# Designing a nanobody against the putative toxin MJ0605

The target is the putative toxin MJ0605 from Methanocaldococcus jannaschii.

Target sequence: MKALLNKDIREEIQALIEIAEENLSAAKILFENKLYRDAVARAYYAIFHSAKALLLTKNLNPKKHAGVIKMFGLYFVNEGYIEEIYGRIITKSYNLRWKADYTTDKPTEEEAESIIYEAEMFVDRIKKALKEIL

Starting nanobody, numbered sequentially along the chain: EVQLVESGGGVVQPGGSLRLSCAASGFDFDDYIMSWVRQAPGKGPEWVSWIFGFIDTTFYADSVKGRFTISRDNSKNTLYLQMNSLRPEDTALYYCARDNGDDKPGQIDYSSQGTLVTVSS

The predicted pose of the binder on its target:
């Protein structure tokens, strides 16, 4: 598949990883300032954009958030390319973001700290996979 | 046409059990995140549980953890909620919902009409 990825797709992958890293940095700053709802949202977007970047290596570009999670699970986790824990991380981050958007429940300090750590692990894992593929 | 039709509600004593079903049609059931939502009398909607069809992962509200189990049978296009150790505060209208996931996580685009669960002595 390496021979099928053109320069434009490779550039888009790099841009998505940069966005993911920016969101991860923002999450840490927000956490340090006790803005846990916003920190959780940024951690989710770090995970989301890095997952999108990986999907592009298989020419998958879903438009919806559920589509990104679905295709990541189907084509990377279930196929054995990515460890099962990362499937749990992306669904956990989706759930925390949903609760923050649709309920009055605020994420706790512990929840925010945990998902930021897991988001960093997730982005690092994606970057490793991309080095092996690209 | 997307349709979600729930069943299995009724009256049960505290400590009892009920199993709710939600029959889905008009879409590729396996492709969607599905959830159960409840609304107690005089209160707003409360998310109960989610299930991801494409990753074997489930989530529960703290108020039902250890007592309720969400599951799905993709061969029957049916979502389930097994409710054990029922309490009077579980009394509510229960409905199933489909998560579209369009612009933000958790965007419900279709829901069933609901089935009443009453837990009383």
């Amino acid at each position: 598949m390496k021979a099928l990825l053109n320069k434009d797709i490779r550039e888009e992958i790099q841009a998505l990883i940069e966005i993911a890293e920016e969101n991860l940095s923002a999450a840490k700053i927000l956490f340090e300032n006790k803005l846990y709802r916003d920190a959780v949202a940024r951690a989710y977007y770090a995970i989301f954009h890095s997952a999108k970047a990986l999907l592009l290596t298989k020419n998958l570009n879903p438009k919806k958030h559920a589509g990104v999670i679905k295709m990541f699970g189907l084509y990377f986790v279930n196929e054995g390319y990515i460890e099962e824990i990362y499937g749990r991380i992306i669904t956990k981050s989706y759930n925390l973001r949903w609760k923050a958007d649709y309920t009055t429940d605020k994420p706790t300090e512990e929840e925010a700290e945990s998902i930021i750590y897991e988001a960093e692990m997730f982005v690092d894992r994606i970057k490793k996979a991309l080095k092996e593929i690209l | 046409e997307v349709q979600l039709v729930e069943s299995g509600g009724g009256v049960v004593q505290p400590g009892g059990s009920l199993r709710l079903s939600c029959a889905a049609s008009g879409f590729d059931f396996d492709d969607y995140i599905m959830s159960w939502v409840r609304q107690a009398p005089g209160k707003g909607p409360e998310w109960v549980s989610w299930i991801f069809g494409f990753i074997d992962t489930t989530f529960y509200a703290d108020s039902v953890k250890g007592r309720f189990t969400i599951s799905r049978d993709n061969s029957k296009n049916t979502l389930y909620l097994q409710m054990n150790s029922l309490r009077p505060e579980d009394t509510a209208l229960y409905y199933c919902a489909r998560d579209n996931g369009d612009d933000k996580p958790g965007q419900i685009d279709y829901s069933s009409q609901g089935t009443l669960v009453t837990v009383s002595s």

All structures and binding effects here are computed rather than measured, and may be mistaken.

## The CDR loops and their flanks

Trial 1 introduces N100D/G106F into CDR3 of the starting nanobody, which serves as the template, the best design so far. This template has no reliably modelled placement on the target, so its residues have no assignable contacts. The pair is computed to be neutral. With an added charge and aromatic ring the placement is still uncertain, and the template stays.

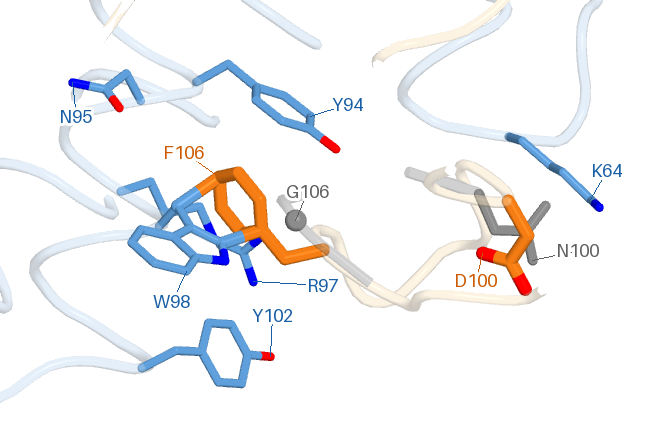
N100D/G106F near target K64, Y94, W98 and Y102, with old side chains in gray, new ones in orange and target residues in blue. These views use one predicted model apiece and draw its polar contacts as dashes; the text goes by what most predictions agree on, which may be fewer bonds.

In trial 2, F59S/K104A removes a ring just beyond CDR2 and a positive charge in CDR3. The variant is expected to bind about as well as the template. Its position remains unresolved, and neither mutation is kept.

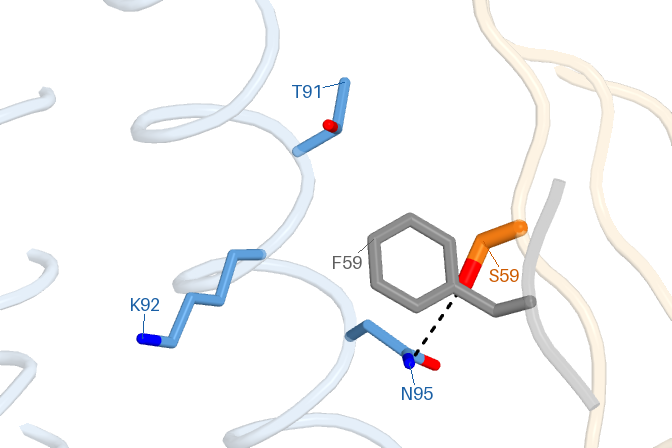
F59S beside target T91, K92 and N95.

Trial 3, I55T/Q107L, makes a CDR2 position more polar and a CDR3 position more hydrophobic. This exchange is computed to be unfavorable, and there are no dependable contacts to explain why.

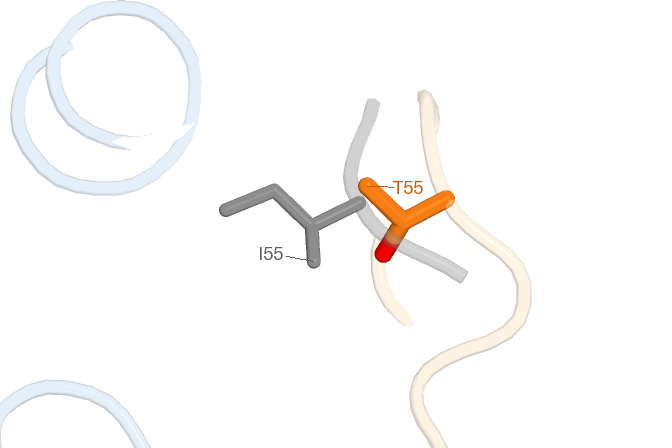
I55T, with the old binder laid onto the new pose and no target residue close enough to draw.

Trial 4 alters all three loops with D28T/F54Y/G106F, removing a charge and adding a hydroxyl and a ring at the latter two positions. The result is expected to be a weaker binder. It has no settled placement, and the loss cannot be assigned to one mutation.

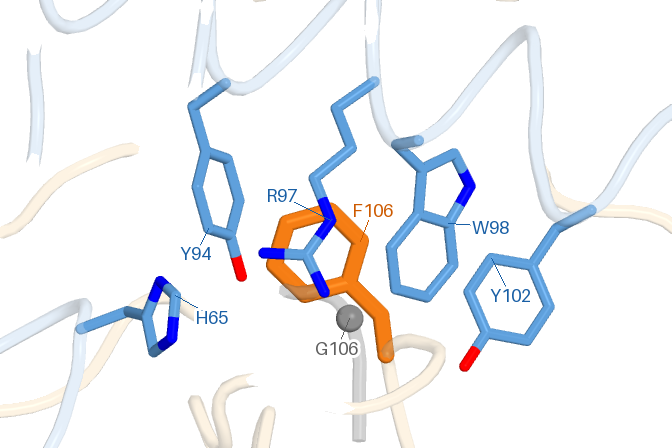
G106F near target H65, Y94, R97, W98 and Y102, with the old binder laid onto the new pose.

For trial 5, F52P/N100D replaces a CDR2 aromatic with proline and makes CDR3 more acidic. Predicted binding is about the same. No clear binding mode emerges, and the starting design remains the template.

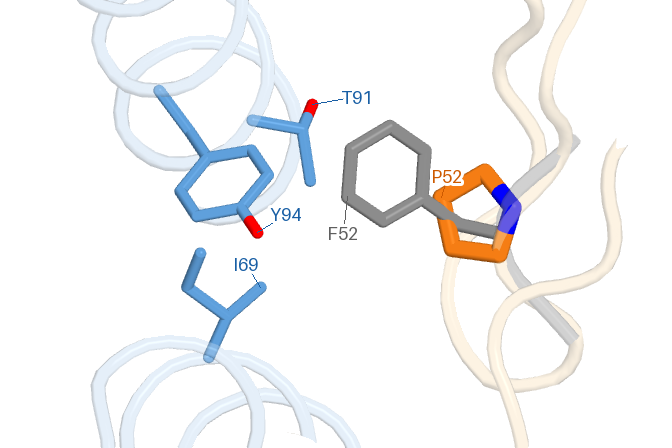
F52P beside target I69, T91 and Y94.

Trial 6, F54Y/K104P, adds a hydroxyl to a CDR2 ring and replaces the CDR3 lysine with proline. This variant is expected to be a stronger binder and becomes the template. Contacts can now be read: binder Y54 rests against target K70 and L74, while P104 only grazes target Y45, R97, D101 and Y102. Tyrosine plausibly suits a partly polar surface, and proline may stiffen CDR3, but their contributions are not separated.

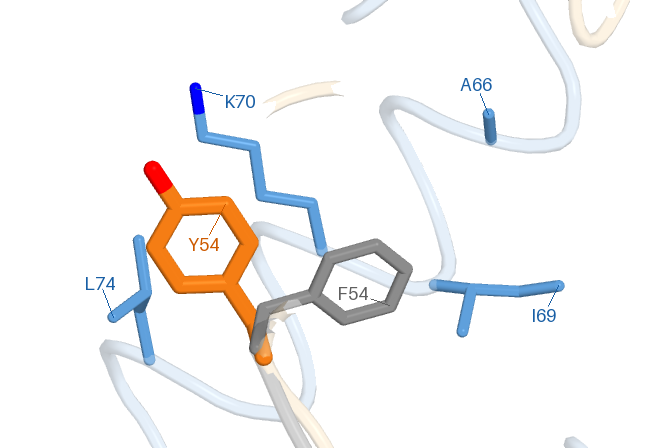
F54Y among target A66, I69, K70 and L74.

## Positions 33 and 55 and the CDR3 loop

Trial 7 applies I33L/N100D. In the template, I33 of CDR1 lies against target Y94, and N100 brushes target K64. The combination is computed to be unfavorable, and the placement becomes uncertain again. Leucine branches farther from the backbone than isoleucine and may fit this site less well, although N100D could contribute.

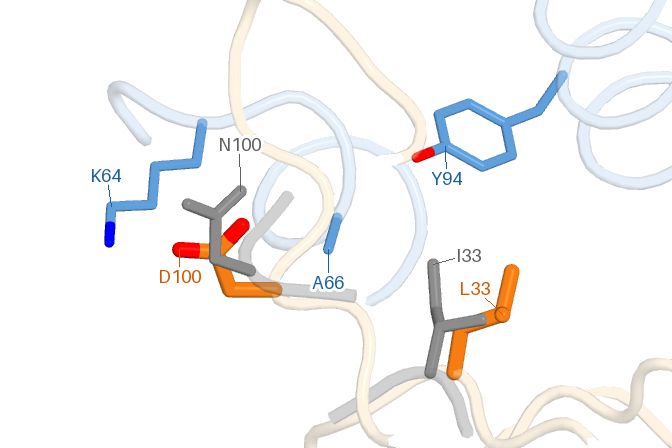
I33L/N100D with target K64, A66 and Y94.

Trial 8 puts three large hydrophobic residues into CDR3 with D99F/G101I/D103W. Binder D99 hydrogen bonds to target Y94, and the G101 backbone bonds to the backbone of target H65 and A66. Binder D103 hydrogen bonds to target Y45 and H65 and leans on the latter. A much weaker binder is expected, with no reliable binding mode. The likely cause is that bulky side chains cannot reproduce this close polar network.

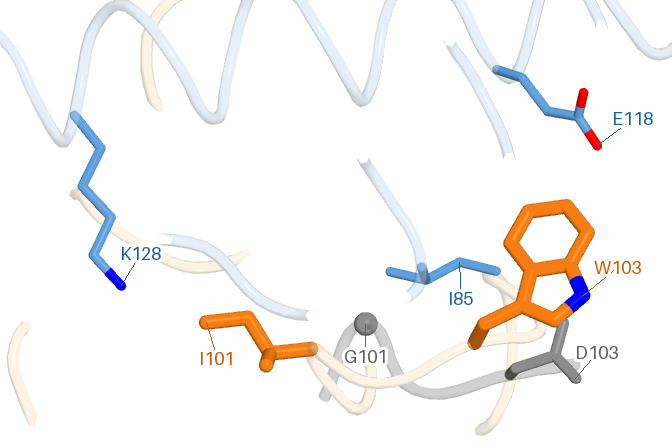
G101I/D103W with target I85, E118 and K128, the old binder laid onto the new pose.

Trial 9 combines I55L/N100D. Binder I55 covers target G73, G87 and T91, while N100 sits at the fringe of target K64. The change is computed to be neutral and is not kept. L55 reaches target V77 in place of T91, D100 forms a salt bridge with target K64, and binder P105 gains a backbone hydrogen bond to target Y102. However, binder D102 loses its own bridge to target K64, and binder D103 and P105 lose packing against target H65 and Y44, respectively. The gains and losses seem to cancel.

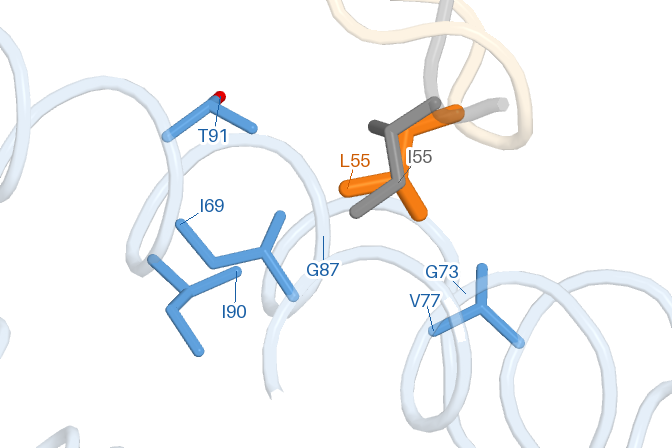
I55L among target G73, V77, G87 and T91.

In trial 10, N100D/I108F pairs the same mutation near target K64 with one at I108, a CDR3 residue that has no lasting target contact. The variant is expected to be a weaker binder. It cannot be placed with confidence, so contacts offer no explanation.

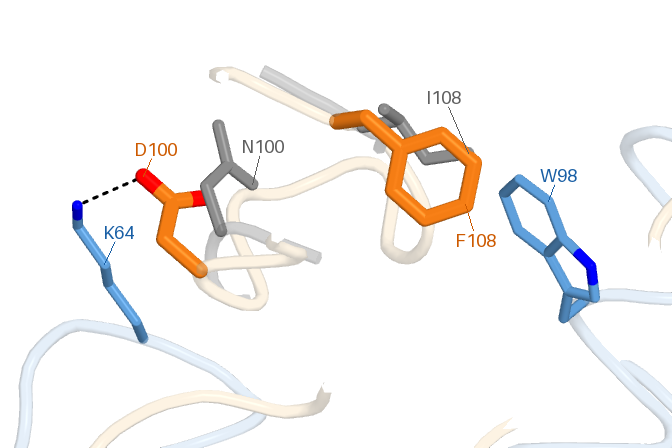
N100D/I108F with target K64 and W98.

Trial 11 joins these mutations as I55L/N100D/I108F, again replacing the isoleucine over target G73, G87 and T91 and two residues with little or no contact. Together they are computed to be favorable, and all three enter the template. L55 keeps those three neighbors and adds target V77, while binder Y54 gains target I69 and binder P105 loses target Y44. D100 only skims target K64, and F108 makes no persistent contact. Broader hydrophobic packing by CDR2 may help, but trials 9 and 10 indicate that L55 and F108 are both needed for this gain.

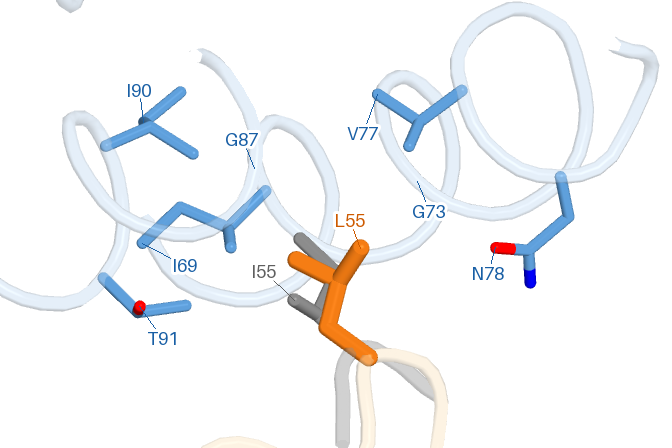
I55L surrounded by target I69, G73, V77, G87 and T91.

## CDR1 and the base of CDR3

Trial 12 makes I33L/Q107A. Binder I33 now contacts target A66 and Y94, whereas Q107 has no regular partner on the target. The pair is computed to be strongly unfavorable and leaves no dependable placement. Both variants carrying L33 have lost their binding mode, which suggests a preference for isoleucine, though neither isolates it.

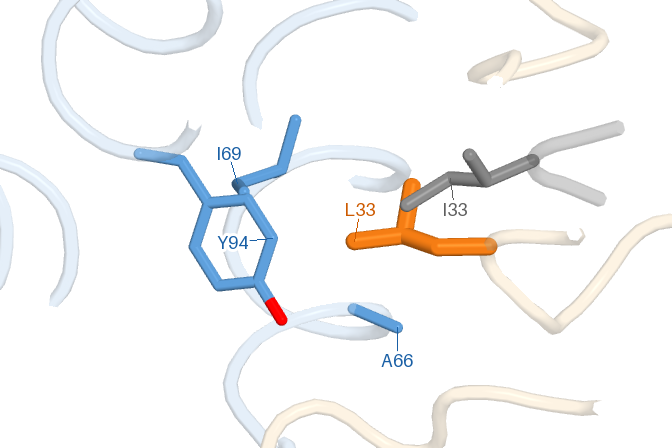
I33L beside target A66, I69 and Y94.

Trial 13, D28T/Q107A, changes two binder residues that lack consistent target contacts. The result is expected to be a far weaker binder, and its position on the target is unresolved. Direct contacts do not explain this; an effect on loop shape is possible.

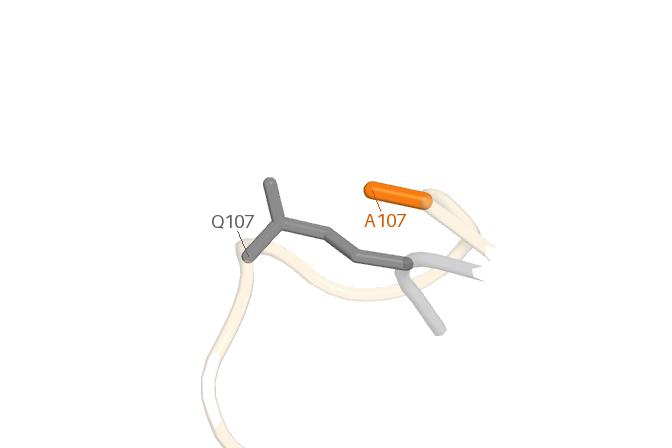
Q107A, with the old binder laid onto the new pose and no target residue within drawing range.

Trial 14 introduces G106F/Q107A, where G106 lightly touches target W98 and Q107 has no stable contact. A stronger binder is expected, and both mutations join the template. Neither new side chain engages the target steadily. Elsewhere, binder D31 trades its salt bridge with target K70 for a backbone hydrogen bond, and binder D62 gains a salt bridge to target K99 while approaching the like-charged target D105. Binder I33 and P105 both lose packing against target Y94. The benefit is probably indirect and dependent on context, since each mutation also occurs in variants predicted to be weaker.

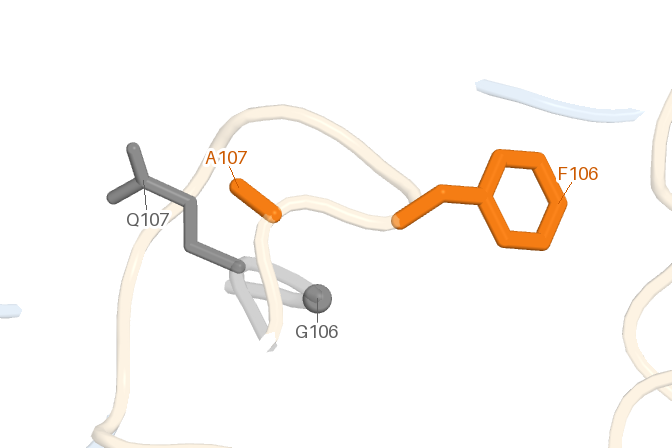
G106F/Q107A, with the old binder laid onto the new pose and no target residue near enough to show.

## The aromatic face around CDR2

Trial 15 is W50Y/F59Q/P105I. Binder W50 lies against target Y94, N95 and W98 and hydrogen bonds to N95. F59 covers target T91, K92 and N95, and P105 meets target W98 and Y102. The set is computed to be highly unfavorable, with no trustworthy placement. Reducing the aromatic surface and freeing the proline backbone probably spoil the fit along this target helix, though the individual costs are unknown.

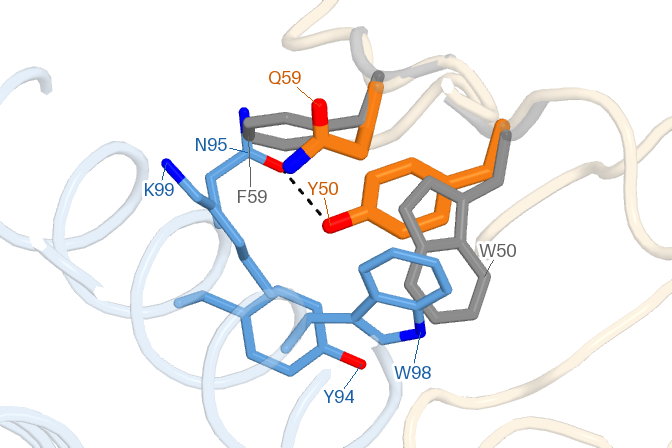
W50Y/F59Q near target Y94, N95, W98 and K99, with the old binder laid onto the new pose.

Trial 16, Y54F/P104K, restores two starting residues. Binder Y54 contacts target I69, K70 and L74 and makes a backbone hydrogen bond with target N78, while P104 just reaches target Y102. The reverted design is expected to be a much weaker binder. F54 sits on target K70, G73 and L74 without the hydrogen bond, and K104 grazes target W98 and Y102. Binder D31 and I33 gain some packing, but D31 loses its hydrogen bond to target K70, and binder W50 and F52 lose packing on target N95 and Y94, respectively. As in trial 6, the tyrosine and proline appear to support the wider interface, in unknown proportions.

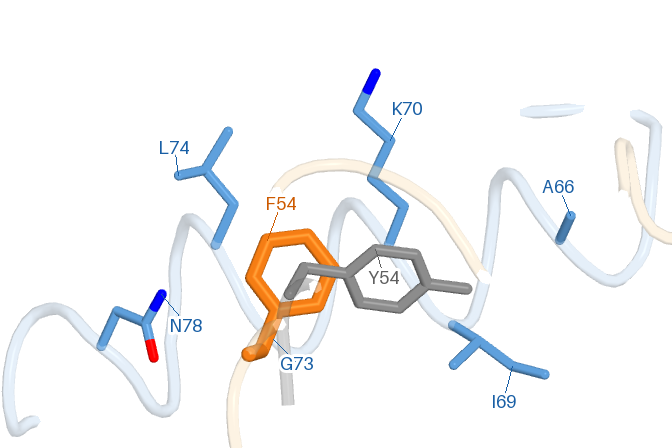
Y54F among target I69, K70, G73, L74 and N78.

Trial 17 enlarges two binder residues with F52W/G101L. F52 nestles against target I69, T91 and Y94, and G101 lies lightly along target K64, H65 and A66. The pair is computed to be very unfavorable, and the binding mode becomes uncertain. Crowding at either site is a plausible cause, consistent with trial 8, which also replaces this glycine.

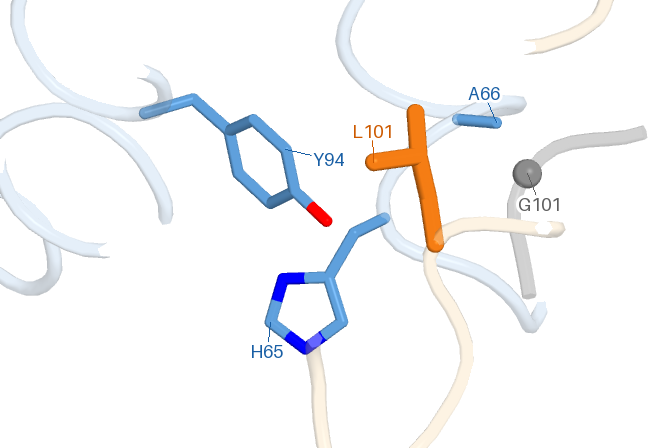
G101L near target H65, A66 and Y94.

## The interface as a whole

The best design is the template from trial 14, carrying F54Y/I55L/N100D/K104P/G106F/Q107A/I108F. It is expected to be a far stronger binder than the start, and its interface is modelled with moderate confidence.

Final sequence: EVQLVESGGGVVQPGGSLRLSCAASGFDFDDYIMSWVRQAPGKGPEWVSWIFGYLDTTFYADSVKGRFTISRDNSKNTLYLQMNSLRPEDTALYYCARDDGDDPPFAFDYSSQGTLVTVSS

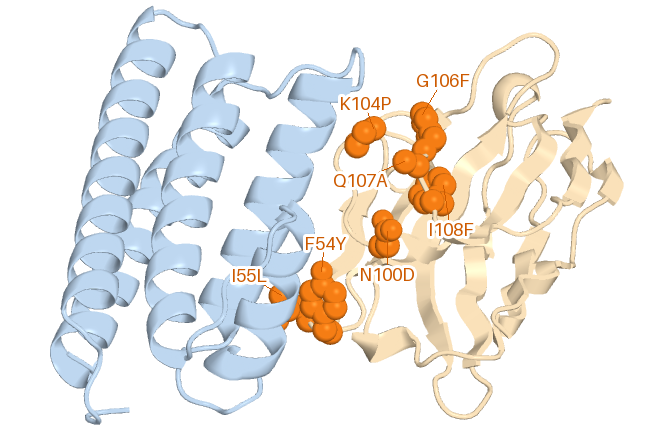
The final complex, with the target in pale blue, the binder in pale orange and side chains that differ from the start as orange spheres.

The predictions favor a largely aromatic binder surface laid across the target's helices. Binder W47, W50, F52 and F59 cover the target stretch from T91 to W98, with P105 against target W98 and Y102. Position 54 favors tyrosine, tested together with proline at 104, to pack on target I69, K70 and L74. Position 55 favors leucine reaching target V77, when accompanied by D100 and F108. Polar contacts complete the site: binder D31, W50 and T57 hydrogen bond to target K70, N95 and T91, while binder D62 and D103 pair with target K99 and R97.

The predictions also favor keeping binder D28, I33 and G101, and taking F106 and A107 together. They disfavor bulky hydrophobic residues at binder positions 99, 101 and 103, a larger ring at 52, and trimming the aromatics at 50 and 59 while replacing P105. Each of these preferences is inferred from mutations made in combination.